Editing a minibinder against a Flavobacterium Hpt domain-containing protein

Target sequence: MAIHYNLAKVYAISDDDKDFVLQIVKLFVEEVPLDVKQIKEGINAKDYDHAYGYAHKINPTLSLLGMEAAHDEILQIEQWAKKQRQEKRN

Starting binder, 92 residues: MDDDDDDEDEFNIKLIKFLIDVYLFIDDIIDDEKKDGDEPEEFIKFFEKMEKILFELAASIVKGVPPDKLKELEGKMNKDELEVFKKALASA

The site is a mostly helical face of the target, covered chiefly by binder helices 1 and 2. It includes nonpolar target residues such as Val29, Val32, Pro33, Val36, Ile77 and Trp80, alongside charged ones such as Lys40 and Glu73. All structures and binding changes here are computed, not measured. Each round edits the incumbent, the best design so far.

1. L15Y+F18M+D80Y. Binder Leu15 contacts target Ile39, Lys40 and Ile77; binder Phe18 sits among target Val32, Val36, Ile58, Leu62, Ala70 and Ile74; binder Asp80 hydrogen-bonds to target His4. The variant is likely a far poorer binder than the incumbent. No reliable bound structure emerges. Reshaping two nonpolar anchors may spoil the fit, though no edit is isolated.

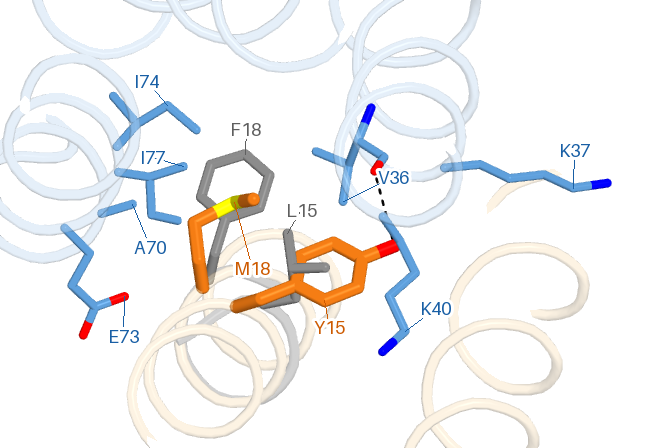
F18M and L15Y near target Val36, Ile74 and Ile77, with old side chains gray, new ones orange and target residues blue. Each close-up shows one of several predicted models, with close polar atoms joined by dashes; the description keeps to bonds found in a majority of the models.

2. F47Y. Binder Phe47, in helix 2, rests against target Val25, Lys26 and Val29. The predicted verdict is improved binding, and the variant becomes the incumbent. Tyr47 keeps both valines, while binder Leu15, Val22 and Phe25 gain target Val36, Phe28 and Leu65, respectively. The hydroxyl shows no hydrogen bond to the target, so the benefit may come from helix 1 settling better.

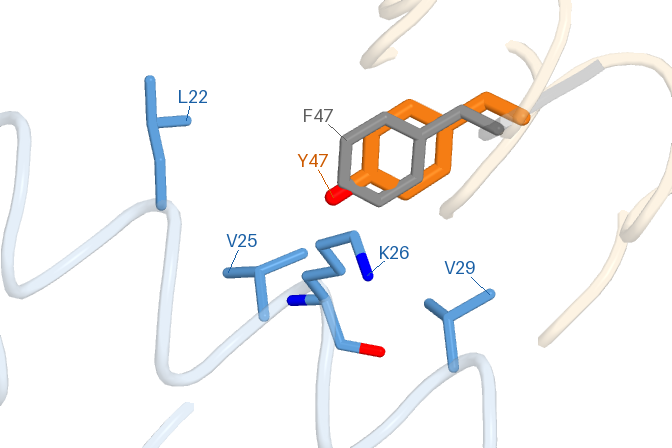
F47Y beside target Leu22, Val25, Lys26 and Val29.

3. L19F+F25W+L57F. Binder Leu19 and Leu57 share target Val36, and binder Phe25 lies among target Tyr5, Val25, Phe28, Leu65 and Met67. The combination probably impairs binding severely. The complex cannot be placed with confidence. Every edit adds bulk, which suggests crowding.

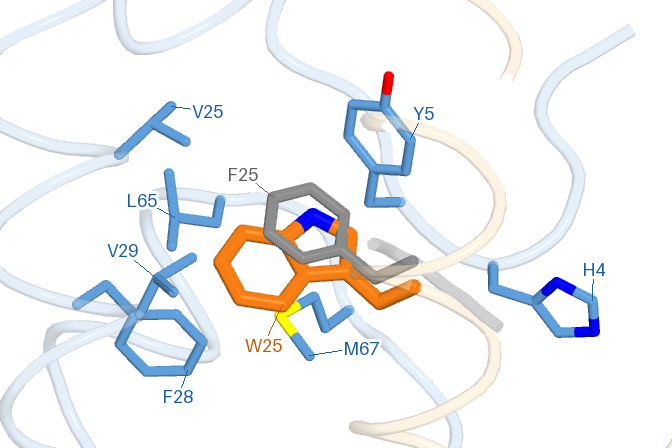
F25W among target Tyr5, Phe28, Leu65 and Met67.

4. E8L+E33Q+F46M. Binder Glu8 contacts target Ile43, binder Glu33 grazes target Lys18, and binder Phe46 covers target Lys26, Val29 and Glu30. The model expects greatly diminished binding. Met46 retains only Glu30, Leu8 makes glancing contacts, and Gln33 has no stable partner. Losing the broad ring at 46 is one plausible cause.

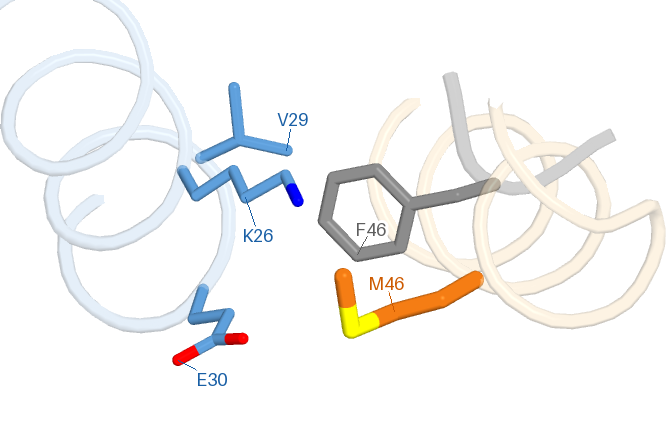
F46M beside target Lys26, Val29 and Glu30.

5. K14F. Binder Lys14 lies against target Gln76 and Ile77. Against the incumbent, predicted binding is a tie, so the edit is dropped. Phe14 keeps both contacts and adds target Trp80. Lysine's long carbon chain may already supply enough packing here.

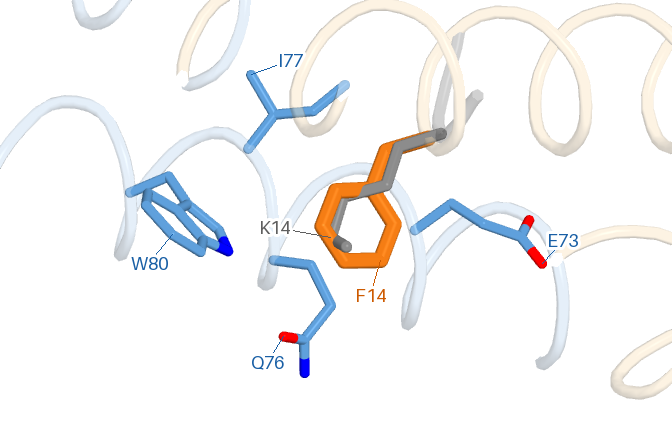
K14F near target Gln76, Ile77 and Trp80.

6. L15E+F18V. Binder Leu15 and Phe18 cover the nonpolar patch around target Val36, Ile74 and Ile77. The pair is expected to weaken the complex greatly. No dependable binding geometry results. Glutamate would put a charge against hydrocarbon and valine would leave space unfilled; either could be costly.

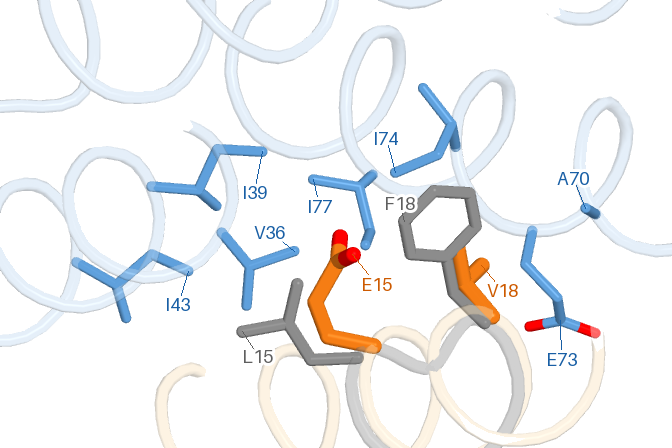
F18V and L15E near target Val36, Ile74 and Ile77, with the variant superimposed on the earlier design's pose.

7. D4Y+D7L+F25I. Binder Asp4 forms a salt bridge with target Lys46, binder Asp7 brushes target Trp80 and Gln84, and binder Phe25 occupies the patch around target Phe28. This is likely a much poorer binder than the incumbent. Leu7 gains packing, including target Tyr48, but Tyr4 cannot form the salt bridge, and Ile25 loses target Val25 and Leu65. The shorter reach at 25 may contribute.

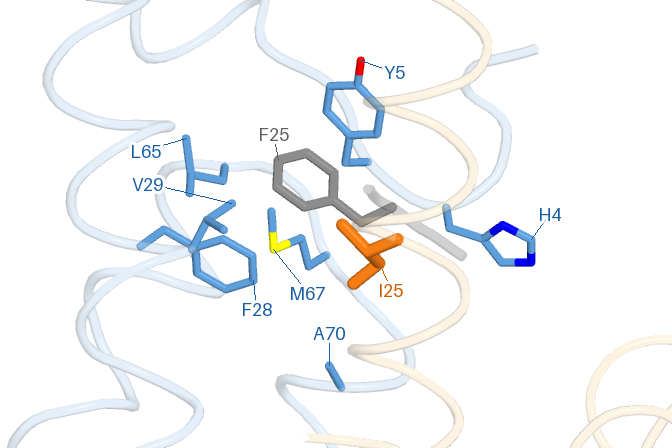
F25I among target Tyr5, Phe28, Leu65 and Met67.

8. E8N+E10D+L57I. Binder Glu8 touches target Ile43, binder Glu10 touches target Trp80, and binder Leu57 spans target Pro33, Val36 and Lys37. The computed verdict is sharply reduced binding. Asn8 keeps its contact, but the shorter Asp10 loses Trp80, and Ile57, branched nearer the backbone, loses Val36. Reach may matter at either position.

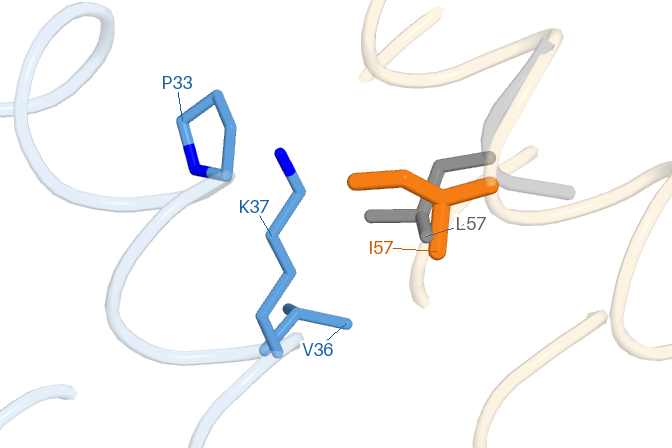
L57I beside target Pro33, Val36 and Lys37.

9. E8H+D21F+I26F. Binder Glu8 meets target Ile43, binder Asp21 skims target Met67, Ala69 and Ala70, and binder Ile26 contacts target Val29. The set probably impairs binding badly. His8 hydrogen-bonds to the Ile43 backbone and Phe21 covers the alanines, but Phe26 trades Val29 for target Phe28 and Met67. Binder Leu15, Val22 and Phe25 each lose a target valine, suggesting that the rings displace helix 1.

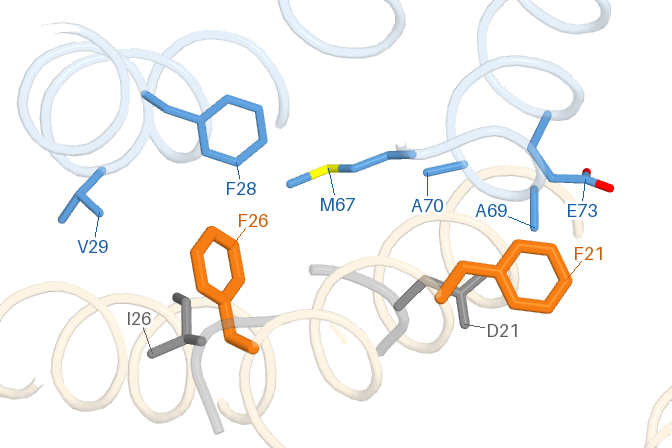
D21F and I26F near target Phe28, Val29, Met67, Ala69 and Ala70.

10. D7E+D21L+L54Y. Binder Asp7 and Asp21 only graze the target, while binder Leu54 contacts target Val32 and Pro33. The model expects improved binding, and all three edits carry forward. The longer Glu7 hydrogen-bonds to target Gln84, Leu21 packs against target Ala69 and Ala70, and Tyr54 adds a hydrogen bond to the backbone of target Val29. Leucine should suit those alanines better than a charge does, but credit cannot be divided.

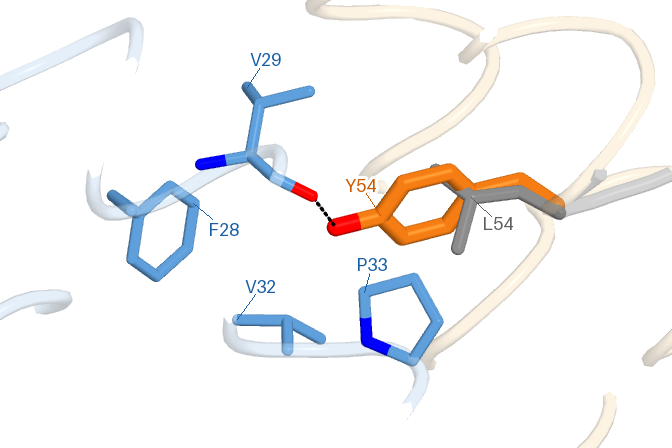
L54Y beside target Val29, Val32 and Pro33.

11. E8N+D31Y. Binder Glu8 contacts target Ile43, and binder Asp31 has no regular partner. Predicted binding is level with the incumbent, which stays. Asn8 keeps Ile43, and Tyr31 remains unengaged. This tolerance points toward E10D or L57I as the trouble in round 8.

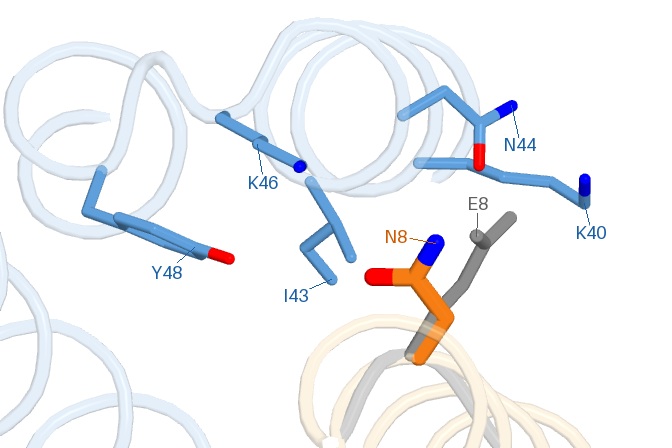
E8N near target Lys40, Ile43 and Lys46.

12. D4E. Binder Asp4, early in helix 1, touches target Lys46. The edit is expected to leave the complex about as strong, and is not kept. Glu4 has no lasting target contact, so this peripheral interaction seems dispensable.

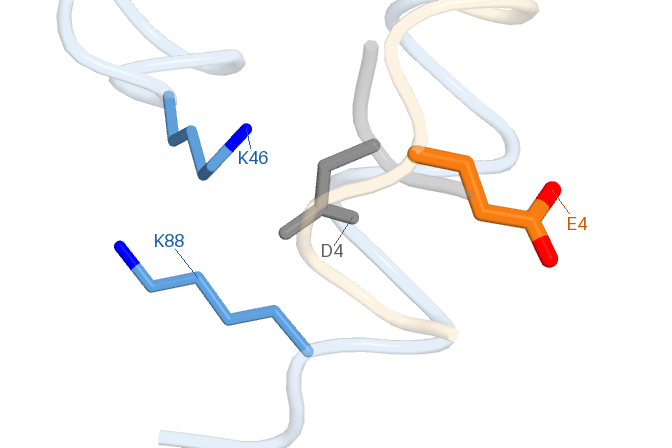
D4E with target Lys46 and Lys88.

13. M1S+Y54I. Binder Met1 has no consistent target contact; binder Tyr54 packs against target Val29, Val32 and Pro33 and hydrogen-bonds to the Val29 backbone. The variant is likely a better binder and becomes the incumbent. Ser1 stays free, while Ile54 keeps only Val32 and Pro33. Binder Val22 and Phe25 regain target Val32 and Leu65, lost in round 10. A compact side chain at 54 may let helix 1 sit closer, although Y54I is not tested alone.

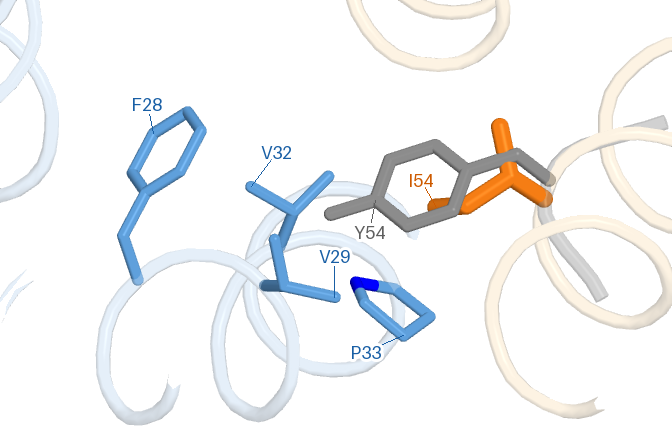
Y54I beside target Val29, Val32 and Pro33.

14. I26A. Binder Ile26 rests on target Val29. The predicted verdict is reduced binding. Ala26 no longer holds that contact, and binder Ile54 loses target Val32. New polar contacts with target Lys18 and Lys40 apparently cannot make up for the lost packing.

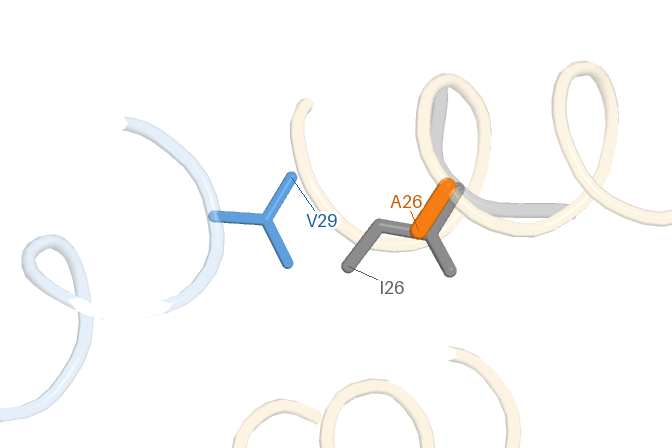
I26A beside target Val29.

15. D3K+M50N+I53A. Binder Asp3 is unengaged, binder Met50 covers target Val29 and Pro33, and binder Ile53 also meets Pro33. These edits probably impair binding. Lys3 finds no partner, Asn50 retains only Val29, and Ala53 loses contact. Uncovering the nonpolar proline ring is a likely cost.

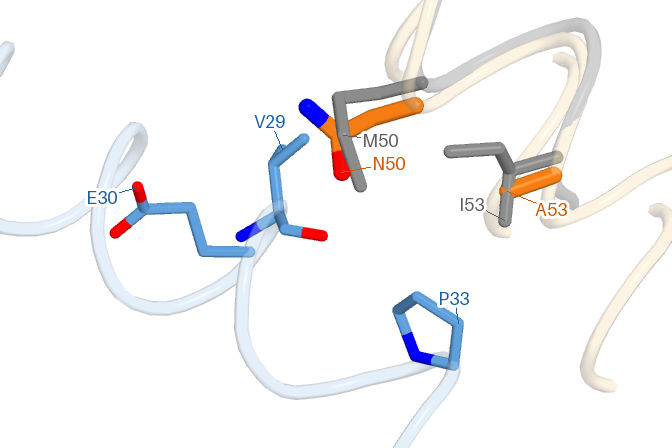
M50N and I53A near target Val29, Glu30 and Pro33.

16. F46L. Binder Phe46 lies across target Lys26 and Glu30. The model expects much diminished binding. Leu46 touches the same residues, so the contacts do not explain the drop. Together with round 4, this suggests that the ring matters, perhaps as a flat surface for those long side chains or as support within the binder.

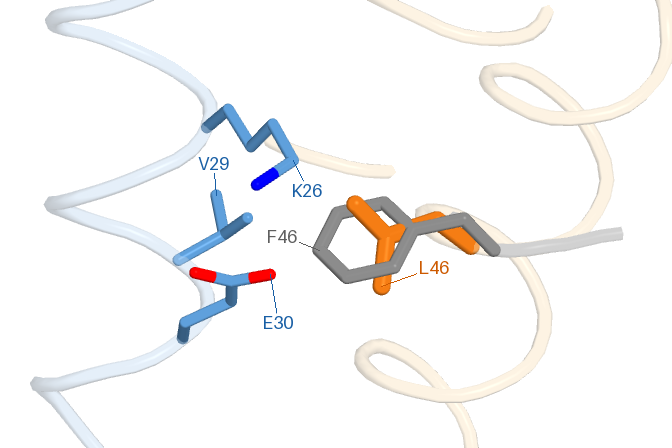
F46L beside target Lys26, Val29 and Glu30.

The best design overall comes from round 13 and carries M1S+D7E+D21L+F47Y+L54I relative to the start. It is predicted to bind far better than the starting binder, with a confidently modelled interface.

Final sequence: SDDDDDEEDEFNIKLIKFLILVYLFIDDIIDDEKKDGDEPEEFIKFYEKMEKIIFELAASIVKGVPPDKLKELEGKMNKDELEVFKKALASA

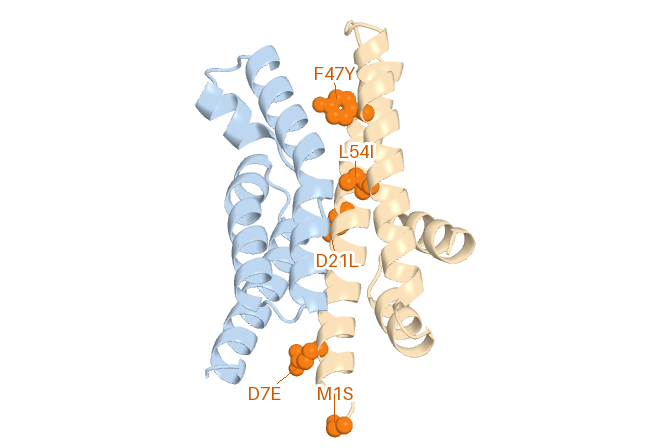
The final complex, with the target pale blue, the binder pale orange and side chains that differ from the start as orange spheres.

The predictions favor a closely fitted nonpolar surface across two binder helices. On helix 1, that means Phe11 against target Ile43, Ile77 and Trp80, Leu15 and Phe18 around target Val36, Leu21 over target Ala69 and Ala70, Phe25 beside target Phe28, and Ile26 on target Val29. On helix 2, they favor aromatic Phe46 and Tyr47, with the flexible or branched nonpolar chains of Met50, Ile53, Ile54 and Leu57 around target Pro33. Single edits support the choices at 26, 46 and 47; the others rest on grouped edits or contacts alone.

Polar groups fit at the margins, where binder Glu7, Lys17 and Asp28 pair with target Gln84, Glu73 and His4. Binder positions 4, 8, 14 and 31 tolerate some substitution without predicted gain. The predictions argue against added bulk in the packed center, charge at binder position 15, and smaller replacements at 18, 26 or 46 or around target Pro33.